User: What surface does this nanobody cover on its target, a DUF4242 domain-containing protein from a Dehalococcoidia bacterium?

Target: MGLYKVRRVVGELAQDEVDAAALRSIWCLSDYPNVTWHHSMWDKEAGELICLYEAPNEEIIREHAEAARLPCDEVREVSFIDPQEYLHG

Starting nanobody: EVQLLESGGGLVQPGGSLRLSCAASGRTDSIFATGWFRQAPGKGREFVATIFRIGGVTYYGDSVKGRFTISRDNSKNTAYLQMNSLRAEDTAVYYCAADDQGPIIFTSPEEYNYWGQGTQVTVSS

Computed backbone of the complex, before any changes:
Amino acid sequence: MGLYKVRRVVGELAQDEVDAAALRSIWCLSDYPNVTWHHSMWDKEAGELICLYEAPNEEIIREHAEAARLPCDEVREVSFIDPQEYLHG
Amino acid sequence: EVQLLESGGGLVQPGGSLRLSCAASGRTDSIFATGWFRQAPGKGREFVATIFRIGGVTYYGDSVKGRFTISRDNSKNTAYLQMNSLRAEDTAVYYCAADDQGPIIFTSPEEYNYWGQGTQVTVSS
């Protein structure tokens, strides 16, 4: 299991189109029980989505993207840094 | 594999209400989204509303927002369109549509695989 950043070049999208993409992603995840979608960042000016997934490997993320008909331009294993981990009383 | 049957159309005065029903049969567990489109004479099919299986999320066309409500009764495999504050420009044949793959542009009729035969709604004094 690893944490992955997924970059998707989507171009200019309306909010409705992003919502539809999210719903397709969730629907397809029922076939991938070991893949968890955490959240995504939508950079409207760049026309990109940056999605954060937990998965066994990069290949299964690309398979999910194909099933959900989502762009999958870059998949890279990353680590999350949470400021709260550094805030101790 | 999915059959859709609309009902509930009719003649109504401006300001009135109607409720349309779309009964689904066949492989209803495969339905991802159910929507309503309408077609006035000489015009294309206009997006009215859609409801998604996931979370019951709903979307509406700008011309019907605040007046129409789409809902679903899973026990009856039936979607409903409650139409309130009806206007003359709402006069059209209303079509129920369903999709089993997840639309990319859910306001586009081309995204839906299954269609009913349509039910006439006429708003007239």

Advisor: It covers a helical stretch of the target from D16 to W27, plus R69 in a loop. Acidic D16, E17 and D19 lie at one end, followed by A20, L23, R24, I26 and W27, which are hydrophobic apart from the arginine. Numbering is sequential along each chain, without an antibody scheme. Every structure and outcome here is a computer prediction, with no binding measurements behind it. The starting nanobody is the current lead until a variant overtakes it.

User: What does the first trial, F52S+I54S+I104T, do?

Advisor: It comes out behind in the prediction. Originally, CDR2 residues F52 and I54 both rest on target L23, with I54 also reaching I26 and W27, while I104 in CDR3 only grazes the target. The variant has no reliable docked position. Putting small polar groups against a hydrophobic patch is a plausible cause, though the mutations cannot be separated.

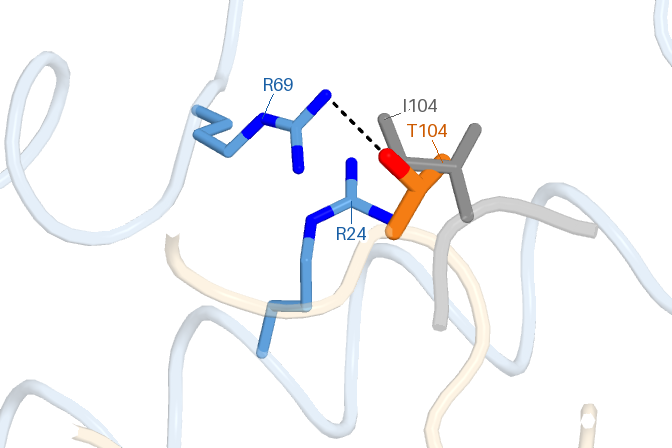
I104T is shown near target R24 and R69, with the old side chain gray, the new one orange and target residues blue. These views use one predicted model apiece and draw its polar contacts as dashes; the discussion ignores those that don't recur across predictions.

User: What about P103L+I105S+T107I in CDR3?

Advisor: The prediction puts this ahead, and it becomes the current lead. L103 keeps proline's backbone hydrogen bond to target R24. Where I105 brushed E17, S105 hydrogen-bonds to D16, and I107 settles against D16 where threonine had no lasting contact. A hydroxyl suits an acidic neighbor, but the gain belongs to the whole set.

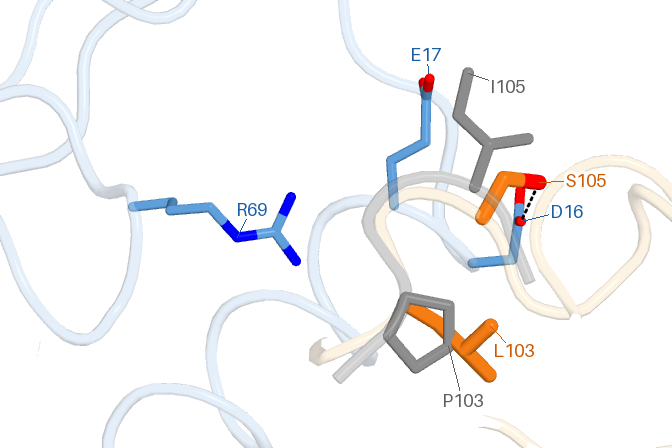
P103L and I105S appear with target D16, E17 and R69.

User: And I104Y?

Advisor: It comes out ahead and joins the current lead. I104 lay against target R69; tyrosine keeps that contact, adds a hydrogen bond to R69 and also lies against R24. An aromatic ring can rest along an arginine while its hydroxyl offers a polar partner, which probably explains the gain.

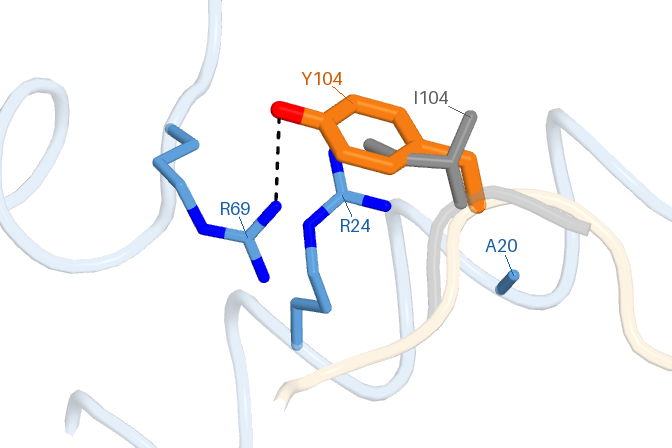
I104Y is drawn with target A20, R24 and R69.

User: How does I54F fare in CDR2?

Advisor: It falls behind in the prediction. Isoleucine sits against target I26 and W27, whereas phenylalanine only skims I26. Both are hydrophobic, so the likely problem is shape: the larger, rigid ring may not fit where a branched chain does.

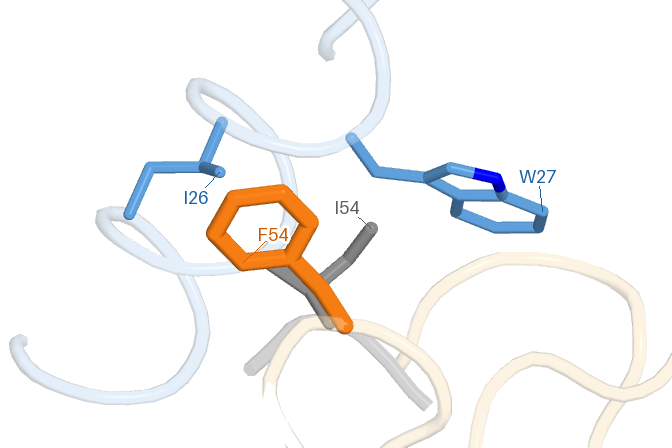
I54F is shown beside target I26 and W27.

User: What happens with Y59Q+I107V?

Advisor: This pair comes out far behind. Y59 in CDR2 leans on target D19, which glutamine hardly reaches. V107 still meets D16, but the binder's F106 loses the backbone hydrogen bond it makes to D16 in the current lead. Either mutation could be loosening the hold on the helix's acidic end.

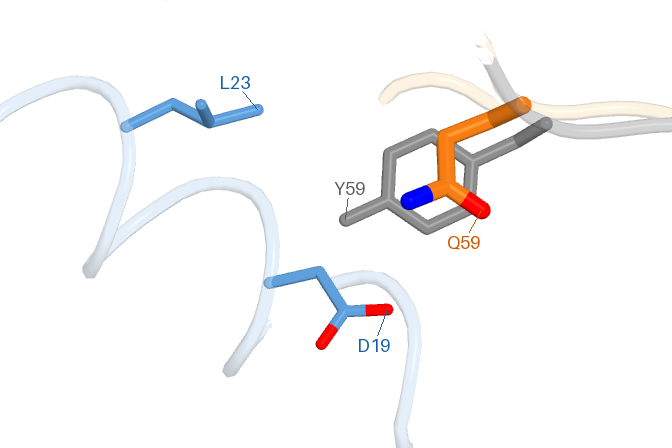
Y59Q appears with target D19 and L23.

User: What does F32V do in CDR1?

Advisor: The prediction places it far behind. F32 spans target L23, R24 and W27, while valine reaches only W27. As this is the sole mutation, it suggests that the ring's breadth matters and a small hydrophobic group cannot substitute.

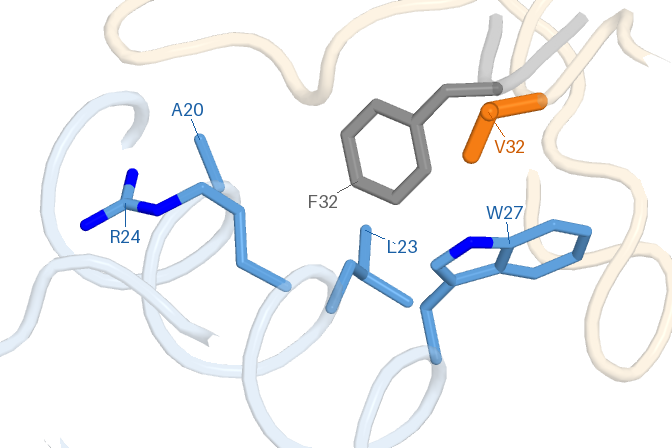
F32V is drawn with target A20, L23, R24 and W27.

User: And S30V+I54T?

Advisor: That comes out behind. Binder position 30 in CDR1 only brushes target W27, as serine or valine. T54 gives up isoleucine's contacts with I26 and W27 and finds no steady replacement. Threonine's polar hydroxyl probably suits this patch poorly, although S30V may contribute.

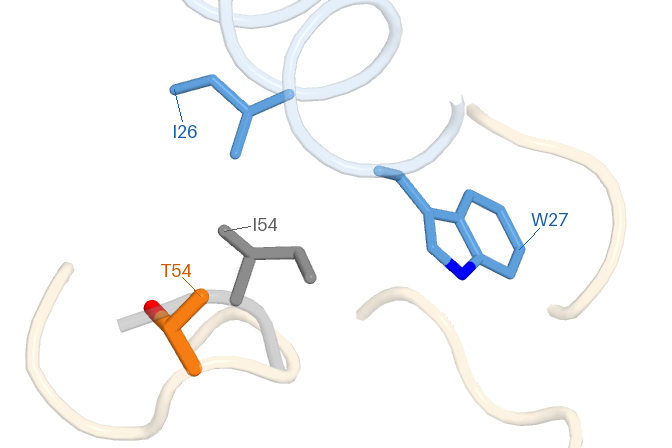
I54T is shown near target I26 and W27.

User: How about introducing charges with I54R+Q101D?

Advisor: The variant lands far behind in the prediction. R54 leaves target I26 but lies against W27, hydrogen-bonding to its backbone and to the target's S30. D101 in CDR3 keeps glutamine's backbone hydrogen bond to R69, while the binder's F106 loses its own to D16. New hydrogen bonds do not guarantee a gain; the cost of placing charge by a hydrophobic patch may outweigh them.

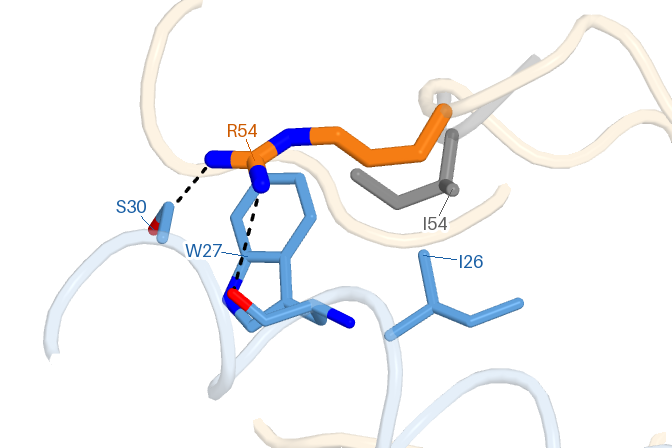
I54R appears with target I26, W27 and S30.

User: What does S105V do?

Advisor: It comes out far behind. Serine hydrogen-bonds to target D16, which valine's side chain cannot do, and the variant has no dependable placement. The hydroxyl seems important in this version of CDR3, although the starting loop did dock with isoleucine here.

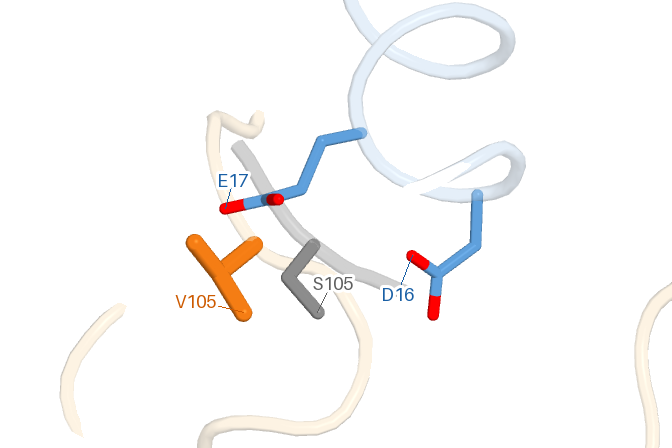
S105V is drawn beside target D16 and E17.

User: And S30I+F32V+S105Y?

Advisor: These trail the current lead by a wide margin in the prediction. They replace a serine that grazes target W27, the ring spanning L23, R24 and W27, and the serine bonded to D16. No convincing complex emerges. F32V is already costly alone, so the separate effects of the other mutations remain unknown.

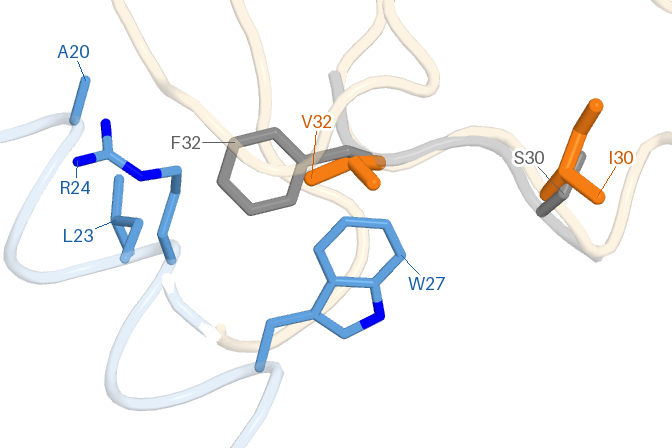
F32V and S30I are shown with target A20, L23, R24 and W27, with the variant laid onto the earlier design's pose.

User: What about F52V?

Advisor: Valine comes out far behind. It touches target L23, as phenylalanine does, but contacts shift elsewhere: binder Y59 gains a hydrogen bond to D19, F106 meets A20 and L23, and I107 leaves D16. The ring may help set how the nanobody sits on the helix, though the contacts alone don't explain so large a drop.

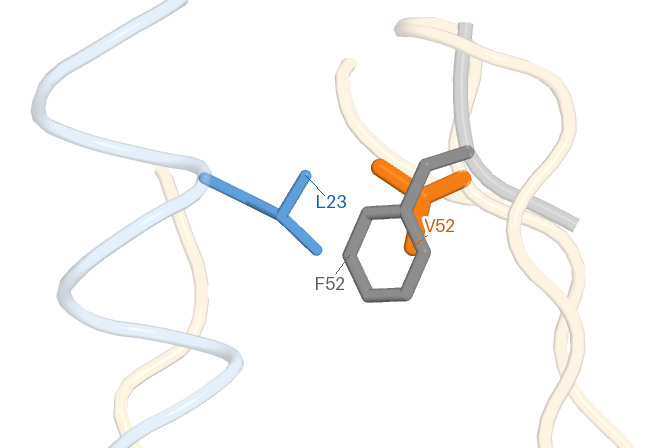
F52V appears next to target L23.

User: How does I54V+Q101R do?

Advisor: It moves ahead in the prediction, and both mutations enter the current lead. V54 keeps isoleucine's contacts with target I26 and W27 and adds L23, so the shorter chain may nestle better. R101 retains the hydrogen bond to R69 through its backbone, which needs no particular side chain. Neither mutation is tested alone, so the credit stays with the pair.

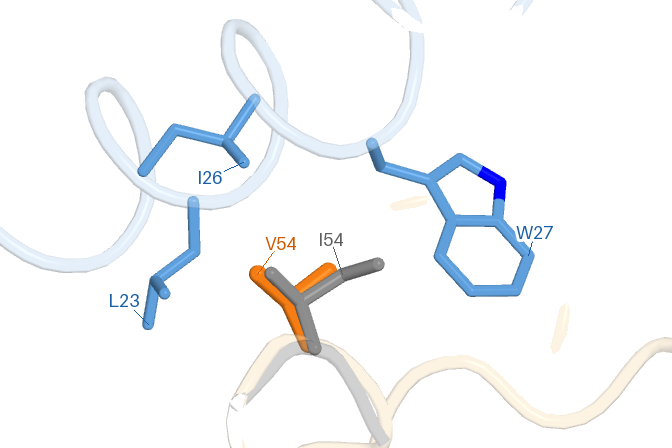
I54V is drawn with target L23, I26 and W27.

User: And L103I+S105F?

Advisor: The prediction leaves this far behind. In the current lead, L103's backbone bonds to target R24 and S105 bonds to D16; the variant cannot be placed with confidence. Losing the small hydroxyl would fit the S105V result, but isoleucine's branching near the backbone could also disturb the loop.

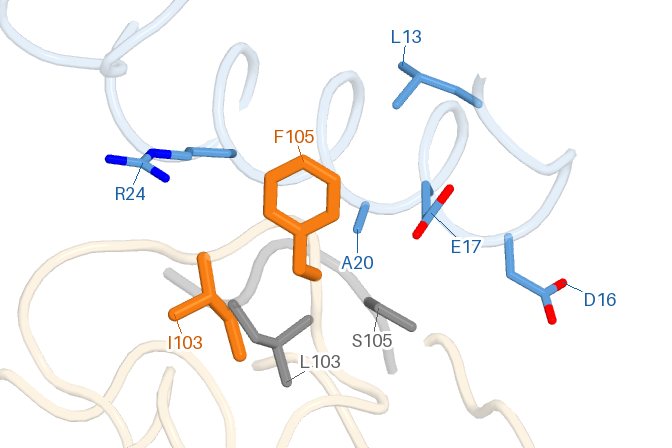
S105F and L103I are shown with target L13, D16, E17, A20 and R24.

User: What comes of D29S+G102Y?

Advisor: It comes out far behind. Position 29 in CDR1 just skims target W27 either way. Y102 keeps glycine's backbone hydrogen bond to R69, presses against R24, W27, C28 and R69, and hydrogen-bonds to W27. These richer contacts don't explain the outcome. CDR3 may need glycine's flexibility, or D29S may carry a cost.

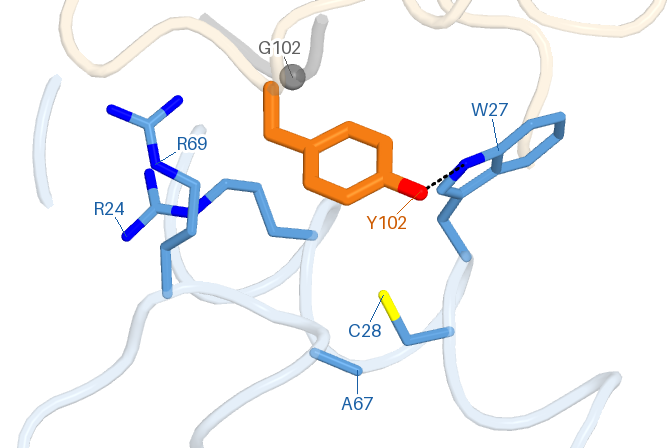
G102Y appears with target R24, W27, C28, A67 and R69.

User: What about D29S+S30T+V57T?

Advisor: This set falls behind in the prediction. Binder position 29 still grazes target W27, and position 30 has no stable contact before or after. The visible change is in CDR2, where V57 rests on L23 and threonine scarcely meets it. That weaker hydrophobic contact is a possible cause.

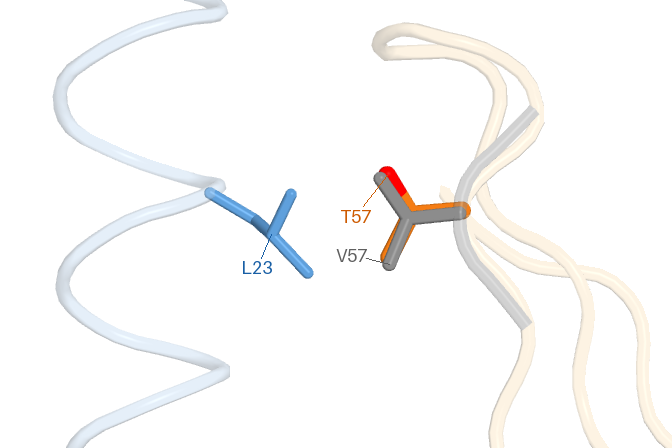
V57T is drawn near target L23.

User: And Y59K+L103V?

Advisor: The pair comes out behind. K59 stays against target D19, as tyrosine did, and adds a salt bridge, while V103 preserves the backbone hydrogen bond to R24. The contacts give no clear reason for the loss. An exposed salt bridge often gains little over contact with water, and the shorter valine may also matter.

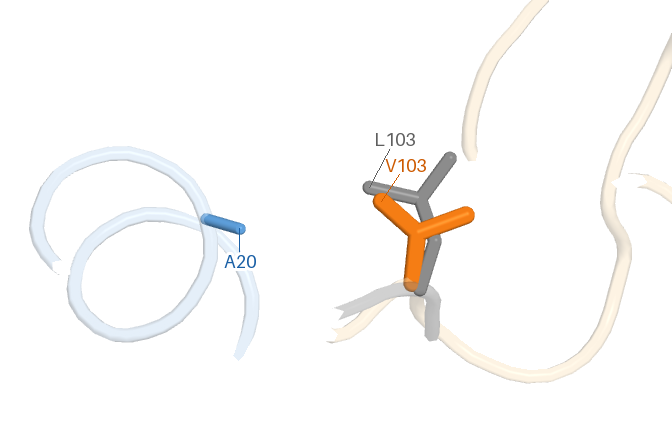
L103V is shown with target A20.

User: What does V57T do by itself?

Advisor: It comes out behind the current lead. Here threonine still rests on target L23, as valine does. The two are similar in shape, so the likely cost is exchanging a methyl for a hydroxyl beside leucine. This mutation could therefore account for some of the loss with D29S+S30T+V57T.

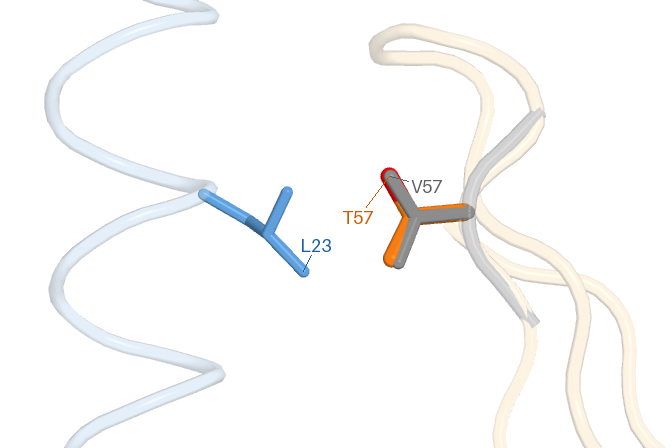
V57T appears beside target L23.

User: How about V54I+V57I?

Advisor: The prediction puts it behind. I54 touches target L23, I26 and W27 just as valine does, but I57 only brushes L23, where valine sat snugly. The added bulk may fit less well around that leucine, though neither mutation can be singled out.

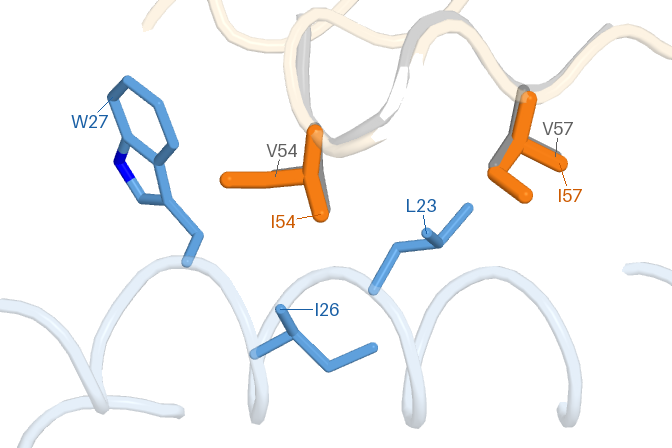
V54I and V57I are drawn with target L23, I26 and W27.

User: Which design is best overall?

Advisor: The one carrying I54V+Q101R+P103L+I104Y+I105S+T107I. It comes out far ahead of the start in the prediction, with moderate confidence in its modelled interface.

Final nanobody: EVQLLESGGGLVQPGGSLRLSCAASGRTDSIFATGWFRQAPGKGREFVATIFRVGGVTYYGDSVKGRFTISRDNSKNTAYLQMNSLRAEDTAVYYCAADDRGLYSFISPEEYNYWGQGTQVTVSS

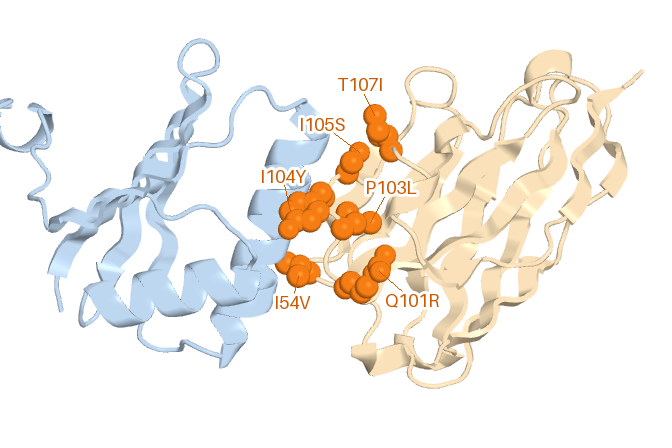
The whole final complex shows the target in pale blue and the binder in pale orange, with side chains that differ from the start as orange spheres.

User: So what does this target want from a binder?

Advisor: Over target L23, I26 and W27, the predictions favor hydrophobic side chains of matched size: phenylalanine at binder positions 32 and 52, and valine at 54 and 57, with R53 also lying against W27. For target R24 and R69, they favor Y104, supported by backbone hydrogen bonds from positions 101 to 103 in a loop that retains G102. At the acidic end, they favor the small hydroxyl of S105 bonding to D16, with F106 and I107 alongside and Y59 against D19.

They argue against shrinking the rings at 32 and 52, placing a large ring at 54, putting polar groups at 54 or 57, and swapping S105 for a hydrophobic or bulky residue, though some of that evidence comes from combined mutations. Extra contacts are no guide on their own, since variants with new hydrogen bonds or a salt bridge can still come out behind in the prediction.